# Editing a nanobody against a bacterial RidA family protein

The target is a bacterial RidA family protein, or possibly one domain of it: MKHFSDVIEQFRRGLCPLLFLISAGAIADPAQRSVIDTPNAPAAKGPYSQAIKYGDLLFIAGQLPVDPQTNEWVGGKIEDQTRRVLENIKAILAANGMKMANVVSTTVYLRDFAEFQRMNAVYAEYFTAAPPARVTVPSPLPGDMLIEISAIAGR

The starting binder is a nanobody, numbered sequentially along its chain: QVQLVETGGGLVQAGGSLRLSCATSGFIVKYRNMGWYRQAPGKERELVASILIFDILAYADSVKGRFTISRDNAKNTISLEMNSLKPDDTAVYYCNIEPTRLGAKRNWGQGTQVTVSS

A model of the two together, with the target as the first chain:
Amino acid sequence: MKHFSDVIEQFRRGLCPLLFLISAGAIADPAQRSVIDTPNAPAAKGPYSQAIKYGDLLFIAGQLPVDPQTNEWVGGKIEDQTRRVLENIKAILAANGMKMANVVSTTVYLRDFAEFQRMNAVYAEYFTAAPPARVTVPSPLPGDMLIEISAIAGR
Amino acid sequence: QVQLVETGGGLVQAGGSLRLSCATSGFIVKYRNMGWYRQAPGKERELVASILIFDILAYADSVKGRFTISRDNAKNTISLEMNSLKPDDTAVYYCNIEPTRLGAKRNWGQGTQVTVSS
Repeated sequence: MKHFSDVIEQFRRGLCPLLFLISAGAIADPAQRSVIDTPNAPAAKGPYSQAIKYGDLLFIAGQLPVDPQTNEWVGGKIEDQTRRVLENIKAILAANGMKMANVVSTTVYLRDFAEFQRMNAVYAEYFTAAPPARVTVPSPLPGDMLIEISAIAGR
Repeated sequence: QVQLVETGGGLVQAGGSLRLSCATSGFIVKYRNMGWYRQAPGKERELVASILIFDILAYADSVKGRFTISRDNAKNTISLEMNSLKPDDTAVYYCNIEPTRLGAKRNWGQGTQVTVSS
């Protein structure tokens, strides 16, 4: 029973490396999550970020068909608005050293589902090989805007 | 209840400027899509400019580059700065909330008369 007395003695002396082993779980890592913000996409004008980098993932806020220089809705047909939205996403990706090929998931909010095929035609120009997973849902949007897209990208 | 009071109209010569103001109560302009509208005699009311959530701007083609819509959240107001005015801008001007529901009826204020002489 020699080993039991040695174990008890280590425990009672407070030489328990257990405190150091437990303390080795110091997990304050503020660099794990960071904000991405580029002037080449519309500024975040509310309680949200334009994008959040978390590890190897980039979470991109929903993009509207807004000109980042003027903050004006571009108007026009679904094709024009889809292109503006995807250019905004592309600019946010570029600010994190990423490309459209890094996108793994999209959510498409579409005001009028009758325009689905016309939206798809422009969308396909930006997502050629191994396109991201997607959901498309009908949704009201601000003003008369036709489309909004959010995205998740990864390395 | 929602209330809207338009001011700042008047008589002005072509090429002149006016600034319209919309005092509001019963809601917070910061959180609403807002617009300026106008109605000329014998014509239907038309949207002139919008300021949406996130300060997204939209303008009718006829006023683009000449009119500027803005929002003052501290005063709970919206404004329309009108420059390079033309006789065709003569109308009663109204502000209102953009409807968030299809077919929702809107209550209109008295409006403010803008008259542009040649």

All structures and effects on binding described here are computed from a predicted model of the complex, not measured.

## CDR2 and the neighbouring loops

The first mutant carries I53M, F54K, I56L and L57Y, all in the binder's CDR2. In the starting design, I53 rests on target P142, while F54 lies against target K45 and Y48 and makes a backbone hydrogen bond to target N71. I56 sits among target V66, W73 and M145, and L57 pairs its backbone with those of target N71 and W73.

The computed result for these edits is much weaker binding. The model cannot place the mutant reliably, so there are no new contacts to inspect. A lysine beside target K45 may be repelled, and leucine may fit the hydrophobic patch differently from isoleucine, but no single edit can be blamed. The starting design remains the current lead.

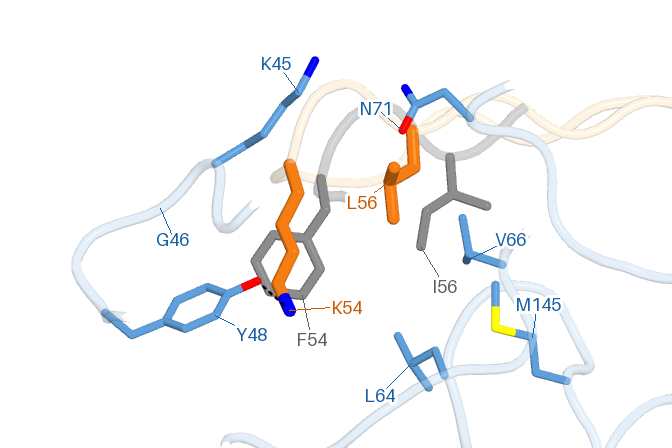
Binder edits I56L and F54K near target K45, Y48, V66 and M145, with old side chains in gray, new ones in orange and target residues in blue. Dashes in these pictures mark polar contacts in a single prediction; the text goes by what most predictions agree on, which may be fewer bonds.

The next mutant combines N33S and M34V in CDR1 with F54W. Binder N33 only grazes target G143, M34 has no lasting contact, and F54 leans on target K45 and Y48.

Swap in these edits and the nanobody is predicted to be a stronger binder. W54 keeps the contacts with target K45 and Y48 and also reaches L64, though the backbone hydrogen bond to N71 is no longer seen. Binder A58 now meets target W73, while S33 and V34 make no steady contact. The larger ring plausibly covers more nonpolar surface, but the CDR1 edits could also contribute indirectly. All three edits pass into the current lead.

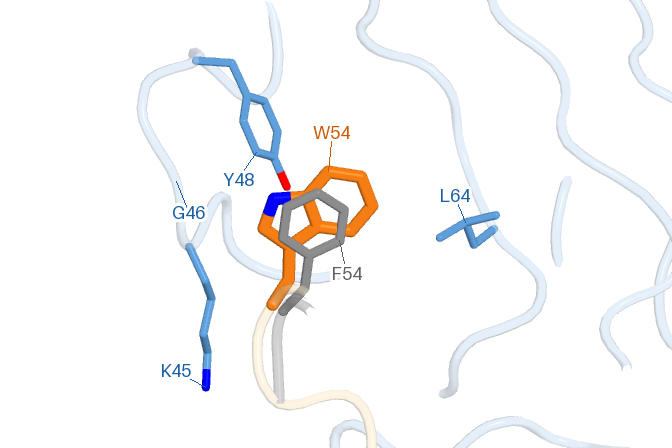
Binder edit F54W beside target K45, Y48 and L64.

W54N, D55G and L57K come next. Binder W54 spans target K45, Y48 and L64, and D55 makes a backbone hydrogen bond to target N71. L57, besides pairing with the target's backbone, lies against target E72.

Upon these edits, the complex is predicted to form far less readily, and no dependable binding geometry emerges. Glycine may loosen the turn that presents the backbone to target N71, while the other edits remove nonpolar surface. Their shares cannot be separated, and the current lead stays.

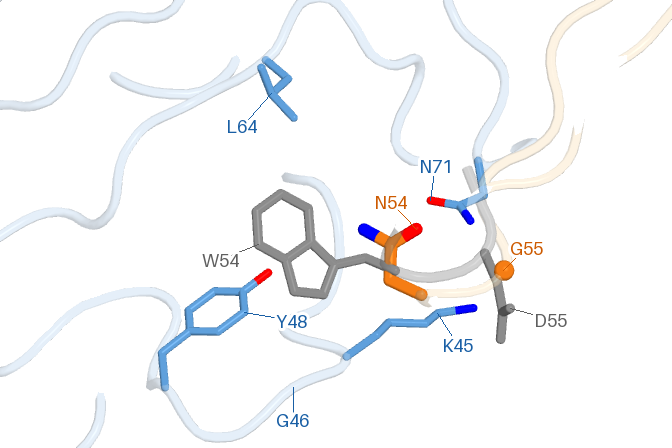
Binder edits W54N and D55G near target K45, Y48, L64 and N71.

Another mutant joins L57P, A58V and Y59G with E98I in CDR3. Binder residues 57 to 59 run alongside the target, with L57 hydrogen-bonded to its N71 and W73, A58 touching its W73 and Y59 touching its E72. Binder E98 just brushes target G143.

Under these edits, predicted affinity moves sharply downward, and the nanobody's position becomes uncertain. Proline has no amide hydrogen to donate, so it could break the backbone pairing, and glycine removes the ring that covered target E72. Either is a plausible cause, and none of the edits is kept.

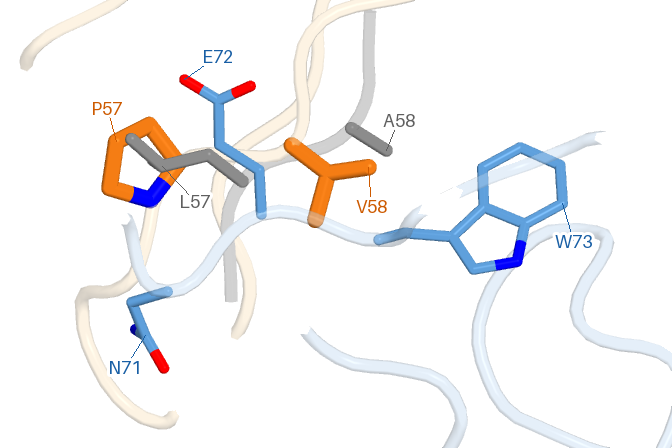
Binder edits L57P and A58V beside target N71, E72 and W73.

The following mutant has W54H and D55E in CDR2, with T100K and L102P in CDR3. Binder W54 contacts target K45, Y48 and L64, and D55 bonds through the backbone to target N71. Neither T100 nor L102 holds a steady contact.

This mutant, assessed against the target, shows a predicted gain in affinity. H54 touches target Y48 and restores this position's backbone hydrogen bond to N71, giving up K45 and L64. E55 keeps its own bond to target N71 and now reaches K45, where a longer acidic side chain may suit the positive charge. K100 and P102 make no steady contact. The gain belongs to the group, and all four edits enter the current lead.

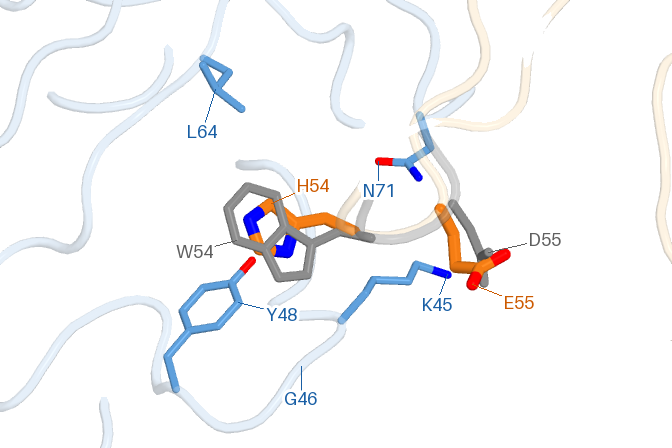
Binder edits W54H and D55E near target K45, Y48, L64 and N71.

## The strand along target N71 to W73

I56V, L57I and E98D each make a small chemical change. Binder I56 nestles against target V66, W73 and M145, and L57 runs along target N71 to W73. E98 has no steady contact in the current lead.

For this set, the computation gives much weaker binding, with no trustworthy placement on the target. Valine may underfill the hydrophobic patch, and isoleucine's branch next to the backbone may disturb the strand pairing, though E98D could matter too. Conservative edits are not necessarily harmless, and these are dropped.

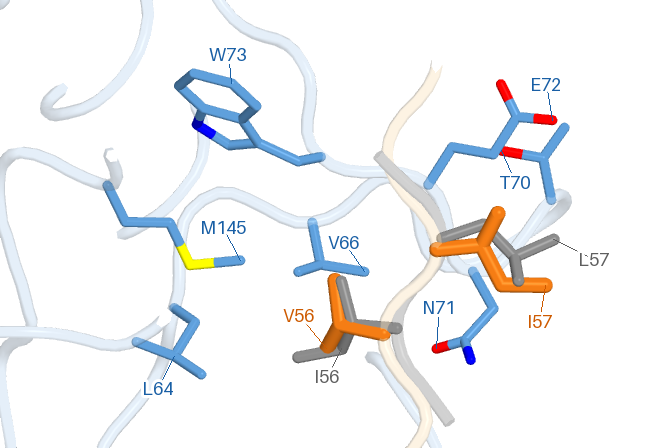
Binder edits I56V and L57I among target V66, N71, E72, W73 and M145.

Y59L is tested alone. The binder's tyrosine lies against target E72.

Swap in leucine and the model predicts a far weaker binder, one it cannot seat with any certainty. Here the loss can be assigned to a single position. Tyrosine offers a flat ring and a polar tip, which probably suit a glutamate neighbour better than a branched hydrocarbon does. The current lead keeps Y59.

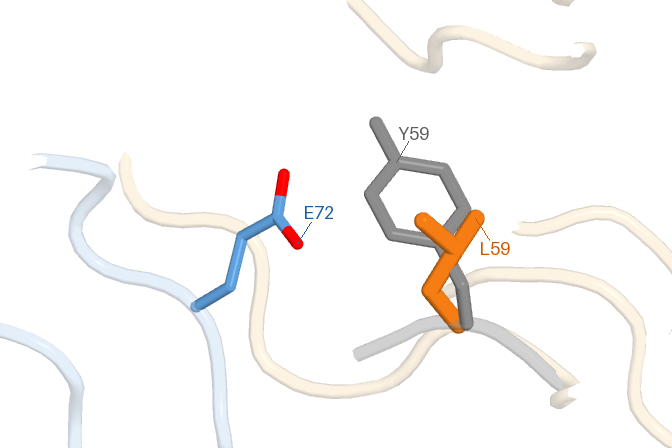
Binder edit Y59L beside target E72.

The next mutant carries L52F, E55L, L57E and Y59F. Binder L52 touches target G143, E55 engages target K45 and N71, and both L57 and Y59 contact target E72.

With these edits, the complex is expected to form much less readily, and its arrangement is unresolved. E55L removes a negative charge near target K45, while L57E adds one near target E72, and both could be unfavourable. With so much changed, the mutant cannot show whether phenylalanine alone would serve at 59. It is set aside.

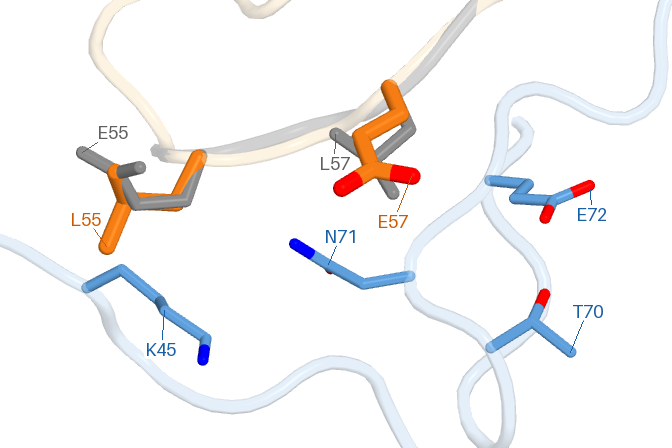
Binder edits E55L and L57E near target K45, N71 and E72.

## CDR3 and the contacts at either end of the site

E98Y is a single edit in CDR3, at a binder residue with no steady target contact.

Under E98Y, modelled affinity falls steeply. Y98 does reach target G143, but binder L57 loses its contact with target E72. The ring may nudge the nanobody out of its preferred position, or the glutamate may help shape CDR3; the contacts do not settle this. An added contact need not improve an interface, and E98 stays.

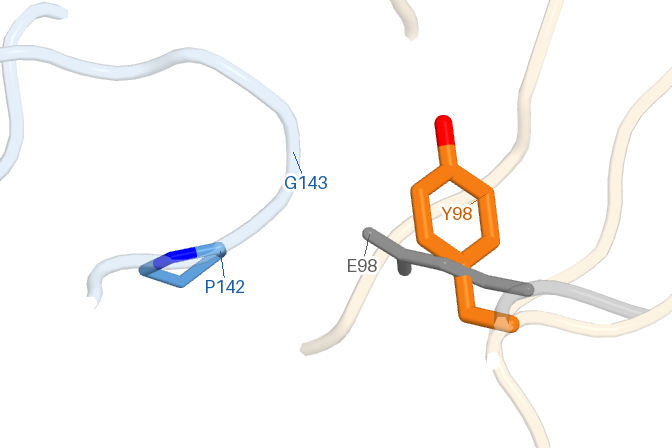
Binder edit E98Y near target P142 and G143.

H54N also comes alone. The binder's histidine rests on target Y48 and makes a backbone hydrogen bond to target N71.

The H54N mutant shows essentially no change in predicted affinity. N54 preserves the bond to target N71, touches K45 and hydrogen-bonds to Y48. A polar interaction apparently makes up for the lost ring. This also suggests that asparagine alone does not explain the earlier loss with W54N, D55G and L57K, although the surrounding sequence differed. The current lead retains H54.

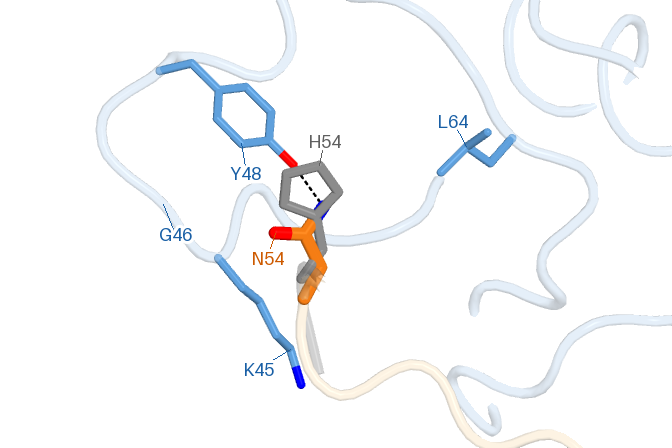
Binder edit H54N beside target K45, Y48 and L64.

L52V, A58G and E98W are tried together. Binder L52 contacts target G143 and A58 contacts target W73, while E98 has no lasting partner.

The computed outcome is much weaker binding, without a credible docked structure. Two edits trim side chains that touch the target, and the third puts a large ring where tyrosine already fared poorly. Any of these could contribute, and none is carried forward.

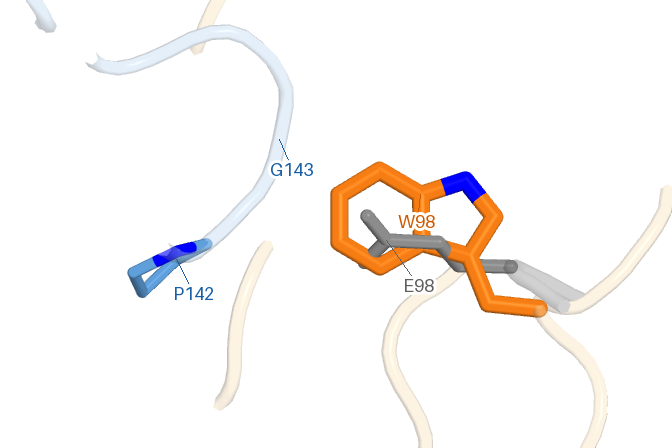
Binder edit E98W near target P142 and G143.

P99D changes one CDR3 residue. The binder's proline makes no steady contact with the target.

Swap in aspartate and the nanobody ends up a stronger binder in the prediction. D99 makes no steady contact either, but its neighbour K100 now forms a salt bridge with target D144. Removing proline's backbone constraint probably lets the loop turn the lysine toward its partner. The earlier T100K edit thus acquires a visible role, and P99D joins the current lead.

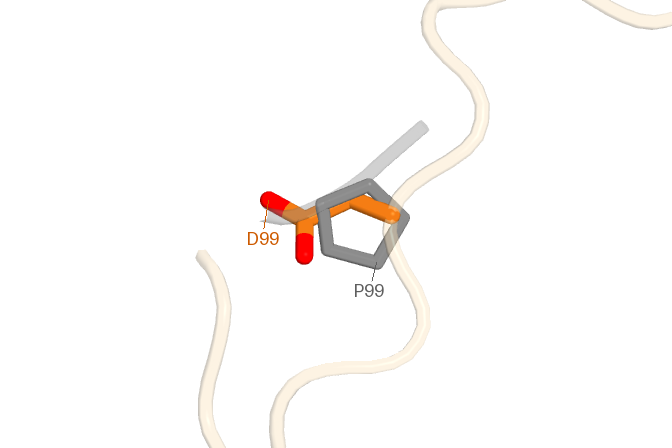
Binder edit P99D, with no target residue close enough to be drawn.

## Loops facing target K45, Y48 and E72

The next mutant has L52Y, E55K and Y59D. Binder L52 now rests on target P142 and G143, E55 meets target K45 and N71, and Y59 lies against target E72.

Upon these edits, the modelled complex forms far less readily, and no clear binding mode is found. Lysine near target K45 and aspartate near target E72 both bring like charges together, and tyrosine at 52 may crowd the target's loop. These remain inferences, and the current lead is unchanged.

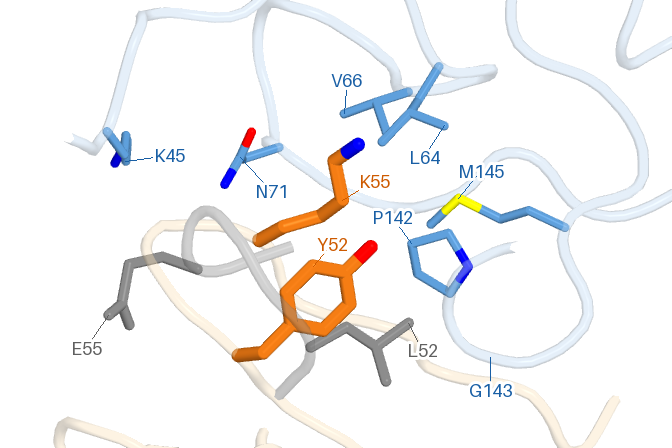
Binder edits L52Y and E55K near target K45, N71, P142 and G143.

V29S in CDR1 is combined with H54G and P102N. Of these binder residues, only H54 steadily touches the target, at Y48 and N71.

Under these edits, predicted affinity drops a long way. G54 keeps the backbone hydrogen bond to target N71 but loses Y48, and S29 and N102 make no steady contact. Binder E55 also lets go of target K45, and the salt bridge from binder K100 to target D144 disappears. Losing the side chain at 54 may loosen CDR2, while losing proline at 102 may reshape CDR3. The edits are discarded.

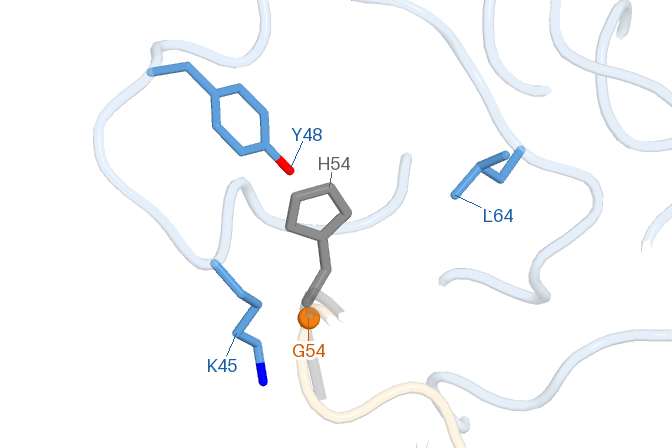
Binder edit H54G beside target K45, Y48 and L64.

Another mutant carries E55M, A58R and Y59S. Binder E55 contacts target K45 and N71, A58 sits against target W73, and Y59 against target E72.

Set against the target, this mutant shows a large predicted loss in affinity and cannot be positioned reliably. It removes the acid near target K45 and the ring beside target E72, and puts a long charged side chain where alanine fitted. Any or all may be responsible, so the current lead stands.

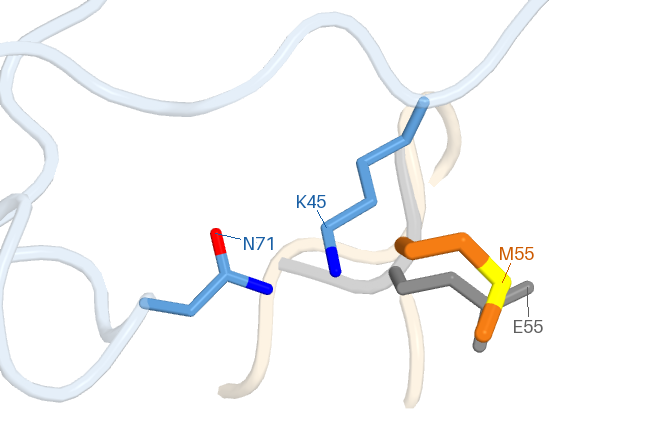
Binder edit E55M near target K45 and N71.

## The interface as a whole

The best design carries N33S, M34V, F54H, D55E, P99D, T100K and L102P. It is predicted to bind far better than the starting nanobody, and its interface is modelled with confidence.

Its sequence is: QVQLVETGGGLVQAGGSLRLSCATSGFIVKYRSVGWYRQAPGKERELVASILIHEILAYADSVKGRFTISRDNAKNTISLEMNSLKPDDTAVYYCNIEDKRPGAKRNWGQGTQVTVSS

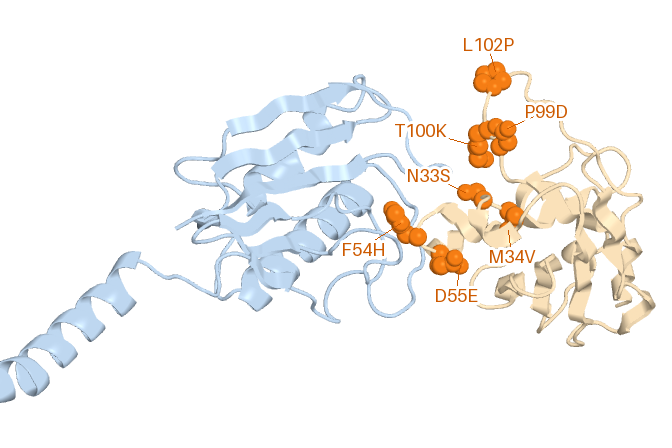
The final complex, with the target in pale blue, the binder in pale orange and side chains that differ from the start as orange spheres.

The predictions favor a binder whose CDR2 pairs its backbone with target N71 and W73. They keep binder L52 and I53 against the target's P142 and G143 loop, I56 in the hydrophobic patch of target V66, W73 and M145, leucine at 57 and a small alanine at 58. The evidence for these side chains comes from combined edits, whereas the preference for tyrosine over leucine at 59, beside target E72, is shown directly.

Binder position 54 is more permissive. Aromatic rings and asparagine all appear in competitive designs, each engaging target Y48. At 55, the predictions favor an acidic residue near target K45. In CDR3, they favor keeping E98 and following it with D99 and a lysine at 100 that can reach target D144.

They argue against a bulky aromatic at binder position 98 and, less directly, against glycine or proline in the contacting stretch of CDR2, positive charge near target K45 and negative charge near target E72.